The target was a VanZ family protein from Jeotgalibaca porci, or possibly one domain of it. The site was formed mostly by helices, with leucine, isoleucine and aromatic side chains interspersed among polar ones, and was bordered by loops.

Target sequence: MALKNKWFTWGGVVAWMGLIFSFSAQPGSDSGALSGSIVESLLQMWHALFPAVSLEADTLHFIIRKGAHFTVYFILGLLVAHALSKSLQIDKKHVLVTIVICCLYAVSDELHQAYVPNRGPSAWDVLLDTTGSAVGTFIYAWVKRK

The starting design was a 76-residue minibinder with two helices and a short C-terminal loop.

Starting sequence: SPHAHHAAKNFLDFVTNIIKTILNIKEIIRLSKEIKALEDSGSGDEAKLRRLKRERRIAIIKALIATAKVAAAFYQ

This is the structural model for those sequences.
């Protein structure tokens, strides 16, 4: 009931940002065994269902990894847009502010990766992450416009 | 074999969390429709409205947790 206050919604934003940071703090070599076993299982299913369509394990891994980036920043965009809508009575400005916040976080996350072993920063990932957040923000605004 | 158990567990966990994400998103949508219908009806059943909103918040949290577990495997 009263838990719709501003602190609860911003708490969710901070928690999600912390989660993203924890994913980025892992060395690039540590995820390969887990994700590799999952990709191999998915690839076996793909070839069973679509034997005439070749799909490489590296391609599938790349697609899913980029999908994960998009998804977590899509959610961040939803959470920030929601938090701003509860904190401010501003029509269109919270859409722009949301995208800016998410973009700055994506940049900071990418810069952090420069200090993580076996990871390199990528401007392409910042673009992908910002795009995901923008899509989430626009969907939130669309659903809320009545 | 312990190696086979680890691989099977990893795949089952991944699939389980995808299913949890999907089911909780469906629940969020269902509850949102029910909440809107109750609000539009003007019935004034405040206790039911509070219960539905609490259930929707729980489904949102569950969907976020399940999504995070899926993403953790691949974000690196």
């Amino acid at each position: 009931m009263a838990l719709k206050n501003k602190w609860f919604t911003w708490g969710g934003v901070v928690a999600w940002m912390g989660l993203i940071f924890s994913f980025s703090a892992q060395p690039g070599s540590d995820s390969g065994a887990l994700s590799g076993s999952i990709v191999e299982s998915l690839l076996q299913m793909w070839h069973a269902l679509f034997p005439a369509v070749s799909l490489e394990a590296d391609t599938l891994h790349f697609i899913i990894r980029k999908g994960a980036h998009f998804t977590v920043y899509f959610i961040l965009g939803l959470l920030v847009a929601h938090a701003l809508s509860k904190s401010l009575q501003i029509d269109k400005k919270h859409v722009l502010v949301t995208i800016v916040i998410c973009c700055l976080y994506a940049v900071s996350d990418e810069l952090h990766q420069a200090y993580v072993p076996n990871r390199g920063p990528s401007a392409w990932d910042v673009l992908l992450d910002t795009t995901g957040s923008a899509v989430g923000t626009f969907i939130y605004a669309w659903v809320k416009r009545k | 074999s312990p190696h086979a158990h680890h691989a099977a567990k990893n795949f089952l966990d991944f699939v389980t969390n995808i299913i949890k994400t999907i089911l909780n998103i469906k629940e969020i949508i269902r509850l949102s429709k029910e909440i809107k219908a109750l609000e539009d009806s003007g019935s004034g059943d405040e206790a039911k409205l509070r219960r539905l909103k609490r259930e929707r918040r729980i489904a949102i949290i569950k969907a976020l947790i399940a999504t995070a577990k899926v993403a953790a495997a691949f974000y690196q």

All structures and binding outcomes here were computed rather than measured. Each mutant was made from the working design, the best binder up to that point, and compared with it.

The first mutant changed the binder's alanine 71 to phenylalanine and phenylalanine 74 to asparagine, and predicted binding suffered greatly. Ala71, in the second helix, had grazed the target's Phe23, Ala68 and Val72. Phe74, in the terminal loop, had rested against the target's Ser35, Ile38, Val39, His61 and Ile64. The mutant had no reliable bound structure. A polar amide may have suited that largely hydrophobic patch poorly, though the added ring at 71 could also have interfered.

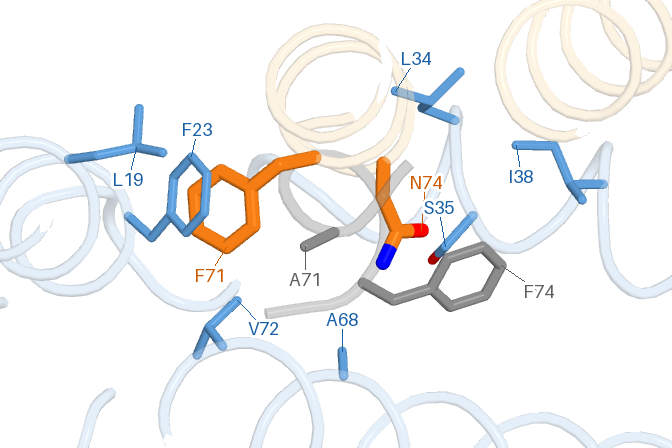
Phenylalanine 74 to asparagine and alanine 71 to phenylalanine, laid onto the earlier pose near target Phe23, Ile38 and Val72, with old side chains gray, new ones orange and target residues blue. These views use one predicted model apiece and draw its polar contacts as dashes; the text follows the consensus of the predictions, so the two can differ.

Introduced together, phenylalanine 14 to alanine and alanine 72 to lysine were a predicted setback. Phe14, in the first helix, had covered the target's Ile38 and Leu42, while Ala72, in the second, lay against the target's Phe23. No dependable pose emerged. Stripping away a ring or placing a long, charged chain beside a hydrophobic residue could each have been responsible.

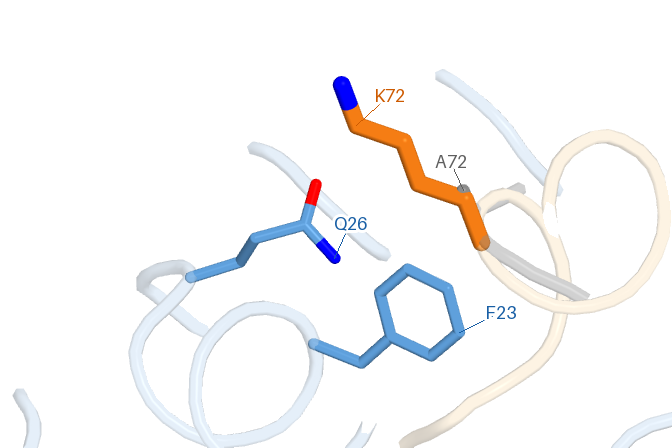
Alanine 72 to lysine, with target Phe23 and Gln26.

With phenylalanine 11 to valine and phenylalanine 74 to isoleucine, the modelled association deteriorated sharply. Phe11 had reached from the first helix to the target's Ser41 and Met45, and Phe74 to the patch around target Ile38. The mutant could not be placed with confidence, so keeping both positions hydrophobic was apparently not enough.

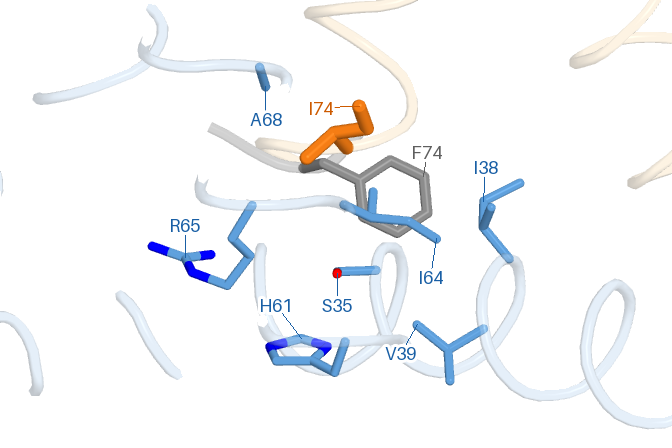
Phenylalanine 74 to isoleucine, with target Ser35, Ile38, Val39, His61 and Ile64.

When alanine 68 to glycine was tried alone, predicted binding suffered. The binder's Ala68 had tucked its methyl group against the target's Trp16 and Leu19, and the mutant's placement was uncertain. Glycine removes that methyl and also tends to destabilize helices, so either packing or the second helix itself may have weakened.

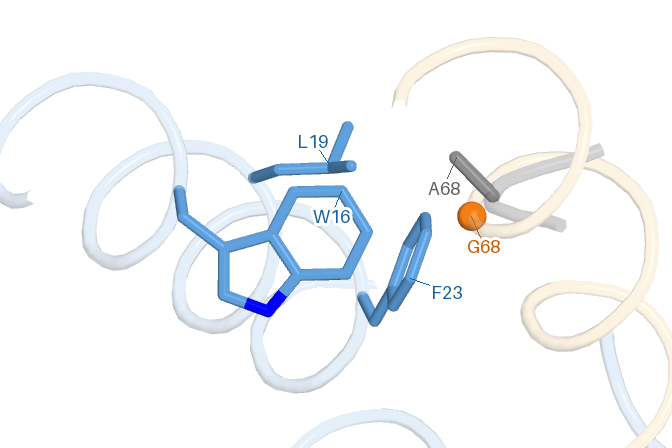
Alanine 68 to glycine, with target Trp16, Leu19 and Phe23.

Introduced into this binder, phenylalanine 74 to tyrosine was a major setback for predicted binding. The only addition was a hydroxyl group, yet no trustworthy complex was obtained. The space among the target's Ile38, Val39, His61 and Ile64 may have lacked room for the longer side chain or a partner for its polar tip.

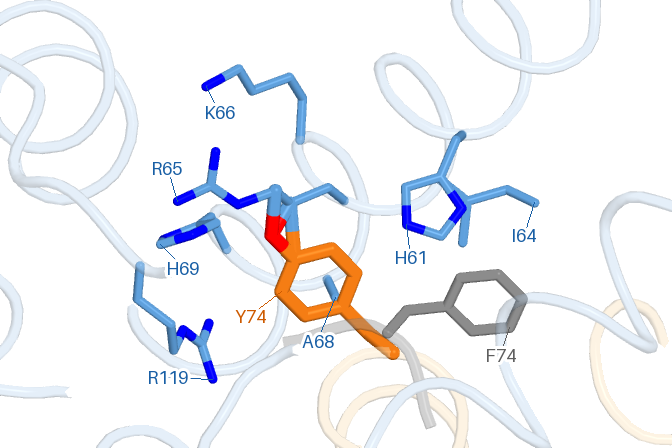
Phenylalanine 74 to tyrosine, with target His61, Ile64, Arg65 and His69.

With phenylalanine 11 to tyrosine and arginine 50 to valine, the computed association fell off steeply. Arg50, in the second helix, had made no lasting contact with the target, whereas Phe11 had touched target Ser41 and Met45. That made the new hydroxyl the more obvious suspect, but the pose was unreliable, and valine could also have unsettled the helix.

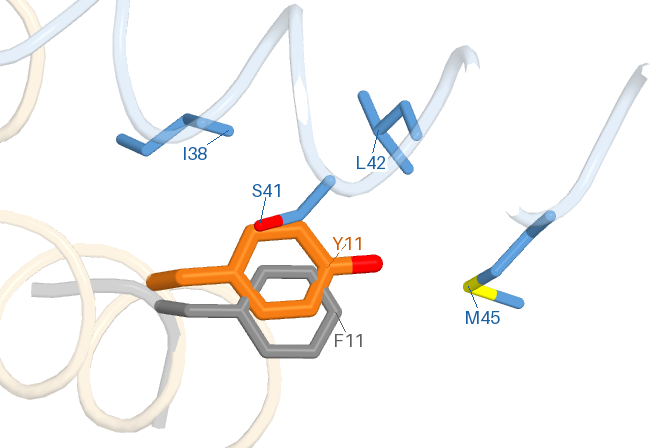
Phenylalanine 11 to tyrosine, laid onto the earlier pose, with target Ile38, Ser41, Leu42 and Met45.

For phenylalanine 14 to tryptophan with arginine 57 to alanine, predicted binding improved greatly. Trp14 kept the old contacts with the target's Ile38 and Leu42 and extended to its Ile64. Ala57, in the second helix, gave up the arginine's contact with target Phe8. The broader indole ring plausibly covered more of the aliphatic surface, although neither mutation was tested alone. Both entered the working design.

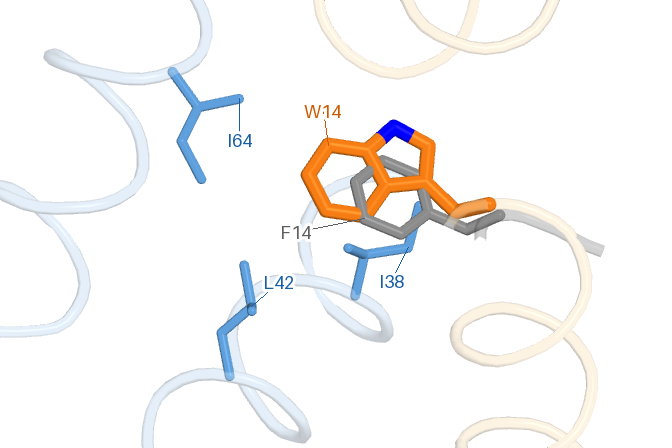
Phenylalanine 14 to tryptophan, with target Ile38, Leu42 and Ile64.

Alanine 7 to tryptophan and tyrosine 75 to histidine together were a severe predicted setback. Ala7, in the first helix, had hydrogen bonded to the target's Ser41 through its backbone. Tyr75, in the terminal loop, had nestled among the target's Phe23, Ser24, His69 and Val72 and hydrogen bonded to its Asp109. No credible pose remained. Histidine may have been too short to reach the aspartate, and tryptophan may have crowded a close approach between helices.

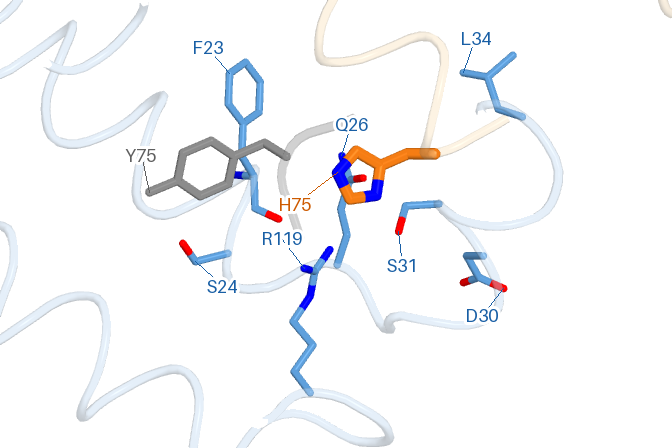
Tyrosine 75 to histidine, laid onto the earlier pose, with target Phe23, Ser24, Gln26 and Arg119.

With alanine 73 to valine and tyrosine 75 to lysine, the modelled association deteriorated badly. Ala73, at the start of the loop, had touched the target's Leu34. Lysine could in principle pair with target Asp109, but it lacks the flat ring that Tyr75 had set against target Phe23 and His69. With the binder's position unresolved, the valine's share of the loss was unknown.

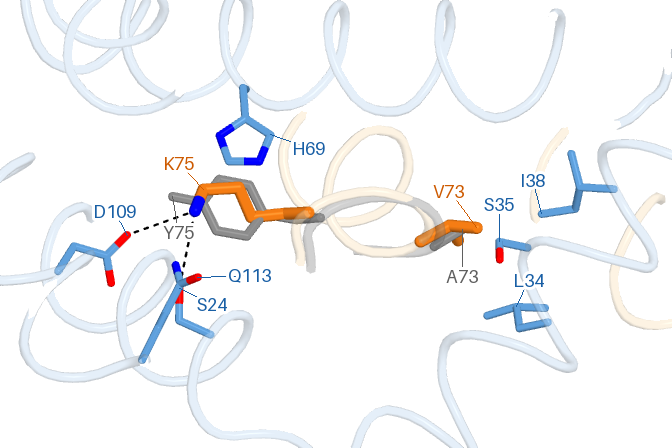
Tyrosine 75 to lysine and alanine 73 to valine, with target Leu34, Ile38, His69 and Asp109.

On changing alanine 73 to proline, predicted binding improved. Where alanine had met only the target's Leu34, the proline ring also reached its Ser35 and Ile38. Proline restricts the backbone too, so it may have held the loop in a useful shape while adding nonpolar contact. Pro73 was carried forward.

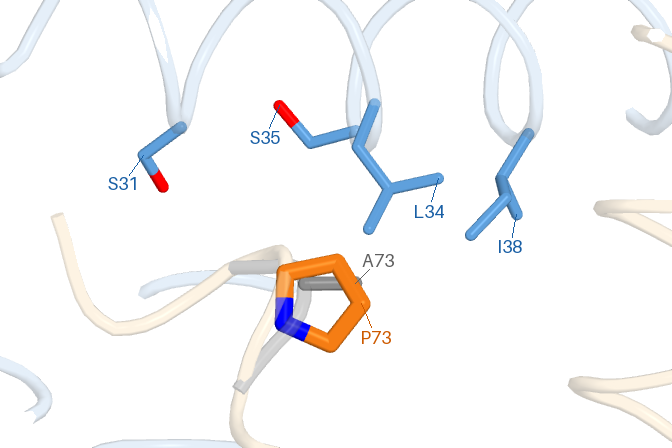
Alanine 73 to proline, with target Ser31, Leu34, Ser35 and Ile38.

Introduced into this working design, alanine 68 to glycine and phenylalanine 74 to leucine were a large setback for computed binding. Gly68 only brushed the target's Trp16, Leu19 and Phe23. Leu74 held on to target Ile38 and Ile64 but lost Ser35, Val39 and His61. Nearby, the binder's Pro73 slipped from target Ser35, and its Tyr75 from target Ile20. Glycine had already been unfavorable alone, so leucine's own cost was unclear.

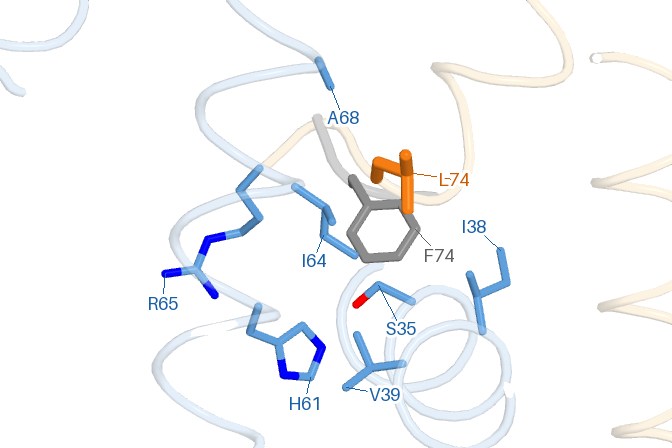
Phenylalanine 74 to leucine, with target Ser35, Ile38, Val39, His61 and Ile64.

With phenylalanine 11 to tryptophan and threonine 67 to leucine, the predicted association weakened greatly. In the working design, Phe11 lay against the target's Ser41, Leu42 and Met45, but the larger Trp11 kept only the serine. Leu67, in the second helix, retained the threonine's contact with target Ile75 and added target Thr71. The hydrophobic packing lost at 11 may have outweighed that gain.

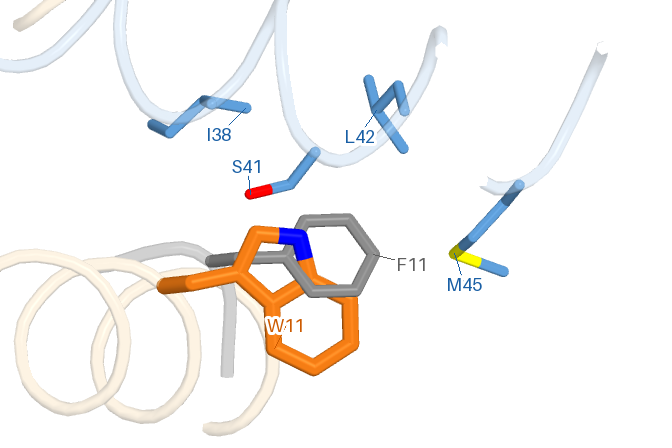
Phenylalanine 11 to tryptophan, with target Ile38, Ser41, Leu42 and Met45.

For alanine 68 to asparagine with alanine 71 to tryptophan, predicted binding suffered heavily. Asn68 left the target's Trp16, lay against its Leu19 and Phe23, and hydrogen bonded to its Ser22. Trp71 pressed on the target's Phe23, Ala68, Thr71 and Val72, a surface the alanine had hardly touched. Further contacts formed at the binder's Ala7, Asn10 and Thr67, but its Leu64 and Thr67 both lost target Ile75. The added bulk seemed to have shifted the second helix, a reminder that new contacts can cost existing ones.

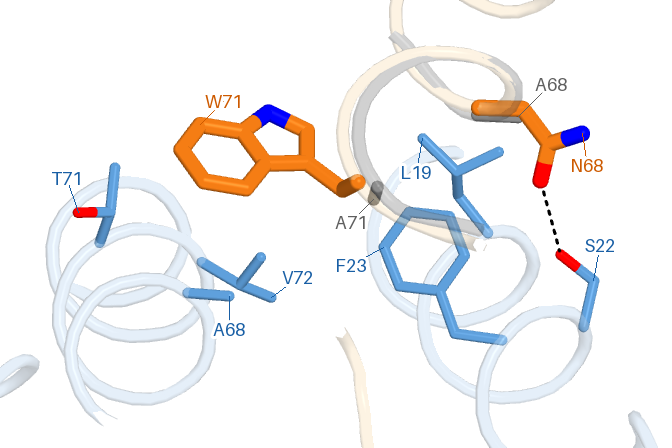
Alanine 68 to asparagine and alanine 71 to tryptophan, with the old binder laid onto the new pose beside target Leu19, Ser22, Phe23 and Val72.

Alanine 71 to phenylalanine, paired with alanine 72 to valine, was a setback for modelled binding. Phe71 settled against the target's Ala68 and Thr71, and the binder's Val72 kept the contact with target Phe23. These contacts did not explain the decline, although valine is generally less comfortable in a helix than alanine.

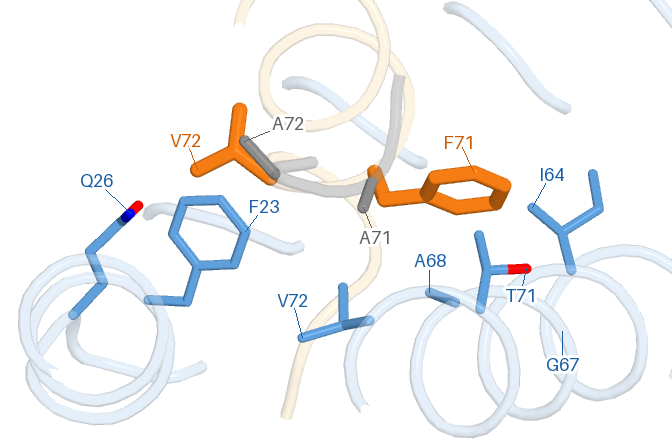
Alanine 71 to phenylalanine and alanine 72 to valine, with target Phe23, Ala68, Thr71 and Val72.

With phenylalanine 11 to leucine and phenylalanine 74 to valine, the computed association improved. Both side chains touched less than before: Leu11 kept the target's Ser41 and Leu42 but lost Met45, and Val74 kept only target Ser35 and Ile64. Elsewhere, the binder's Ala7 gained a backbone hydrogen bond to target Ser41, while its Gln76 bonded to the backbone of target Gln26 and met target Ser31. Contacts with the target's Ser35, Ile20 and Arg65 were lost by the binder's Pro73, Tyr75 and Gln76, respectively.

This particular pair of smaller side chains may have let the binder seat itself differently. Shrinking alone was no explanation, since valine at 11 with isoleucine at 74 had fared poorly in the starting design. Leu11 and Val74 joined the working design together.

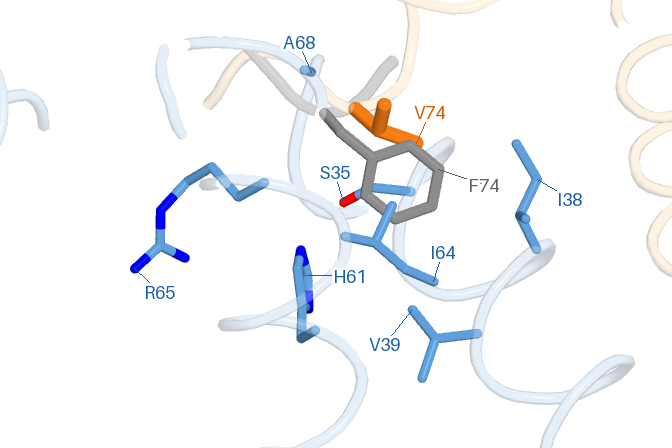
Phenylalanine 74 to valine, with target Ser35, Ile38, Val39, His61 and Ile64.

When leucine 11 to aspartate was combined with glutamine 76 to aspartate, predicted binding suffered greatly. Leu11 had rested on the target's Leu42, an unpromising neighbor for a charge. Gln76 had hydrogen bonded to the target's Arg119 and the backbone of its Gln26. Aspartate might attract that arginine, but it is shorter and lacks the amide's hydrogen bond donor. No convincing pose was available to separate the effects.

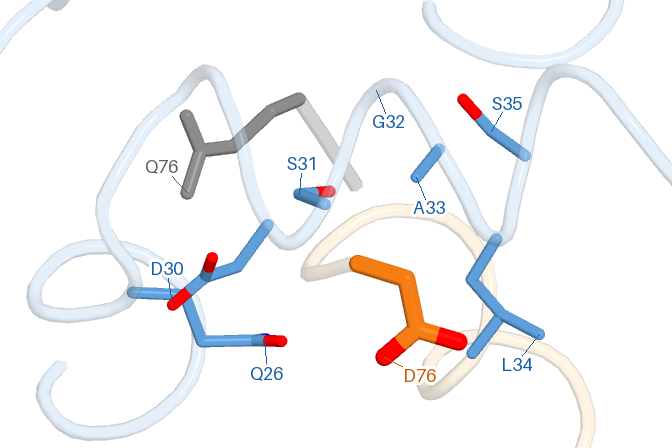
Glutamine 76 to aspartate, laid onto the earlier pose, with target Gln26, Asp30 and Ser31.

Introduced alone, proline 73 to alanine was a predicted setback. Ala73 kept the target's Leu34 but lost its Ile38, and the binder's Tyr75 lost both its contact with target Ser24 and its hydrogen bond to target Asp109. This effect two residues away supported the idea that proline helped position the loop.

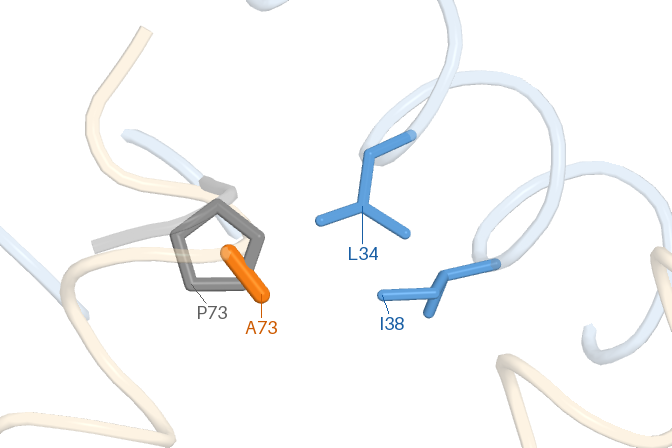
Proline 73 to alanine, with target Leu34 and Ile38.

With alanine 7 to glycine, the modelled association seemed to hold. The hydrogen bond to the target's Ser41 came from the backbone and survived, suggesting that the methyl group added little. The working design kept Ala7.

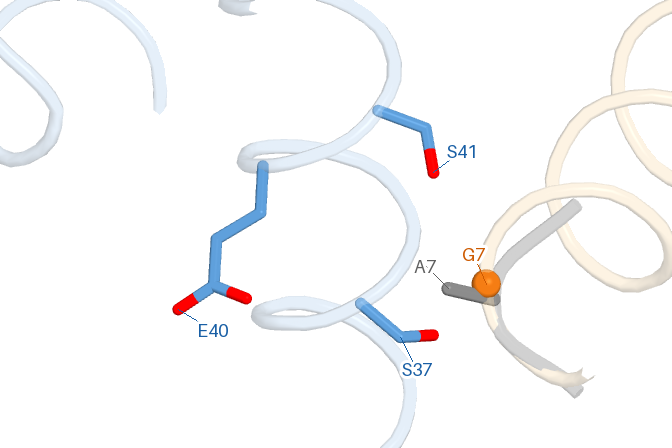
Alanine 7 to glycine, with target Ser37, Glu40 and Ser41.

For leucine 11 to lysine with valine 74 to methionine, predicted binding dropped sharply, and the complex could not be modelled reliably. Lysine brought a charge to the position facing target Ser41 and Leu42, while methionine put a long, flexible chain where compact valine had met target Ser35 and Ile64. Either could have disturbed the fit.

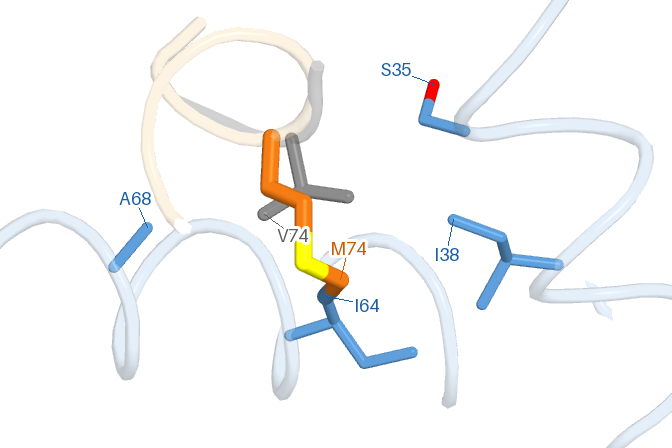
Valine 74 to methionine, with target Ser35, Ile38, Ile64 and Ala68.

The best design overall carried phenylalanine 11 to leucine, phenylalanine 14 to tryptophan, arginine 57 to alanine, alanine 73 to proline and phenylalanine 74 to valine. It was predicted to bind far better than the start, with a confidently modelled interface.

Final sequence: SPHAHHAAKNLLDWVTNIIKTILNIKEIIRLSKEIKALEDSGSGDEAKLRRLKRERAIAIIKALIATAKVAAPVYQ

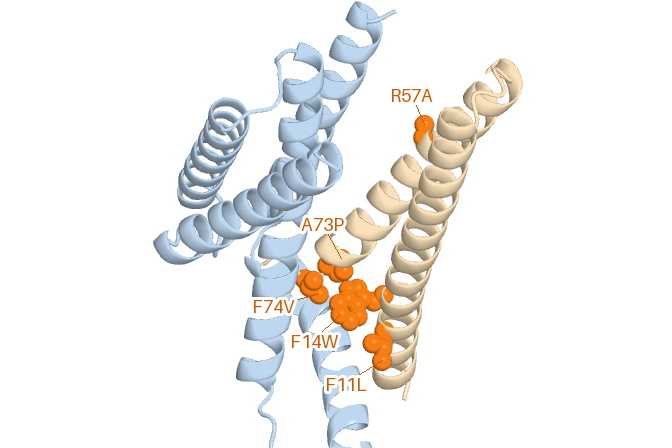
The whole final complex, with the target pale blue, the binder pale orange and side chains that differ from the start as orange spheres.

On the binder's first helix, the predictions favored tryptophan at 14, spanning the target's Ile38, Leu42 and Ile64, and leucine at 11 against target Ser41 and Leu42. Mutants with a charge, tyrosine, tryptophan or valine at 11 all fell behind, though each carried a second mutation. Position 7 accepted alanine or glycine. On the second helix, the predictions favored keeping alanine at 68, 71 and 72, close to the target's Trp16, Leu19 and Phe23, with the binder's Leu64 and Thr67 still on target Ile75. Glycine at 68 and bulkier residues at these alanines were best avoided.

In the terminal loop, the clearest predicted preference was for proline at 73, against target Leu34 and Ile38. Valine suited 74 when accompanied by leucine at 11, whereas mutants with polar residues or other aliphatic chains there fared poorly. The predictions also favored retaining tyrosine at 75, with its ring against target Phe23 and His69 and its hydrogen bond to target Asp109, and glutamine at 76 to bond with target Gln26 and Arg119.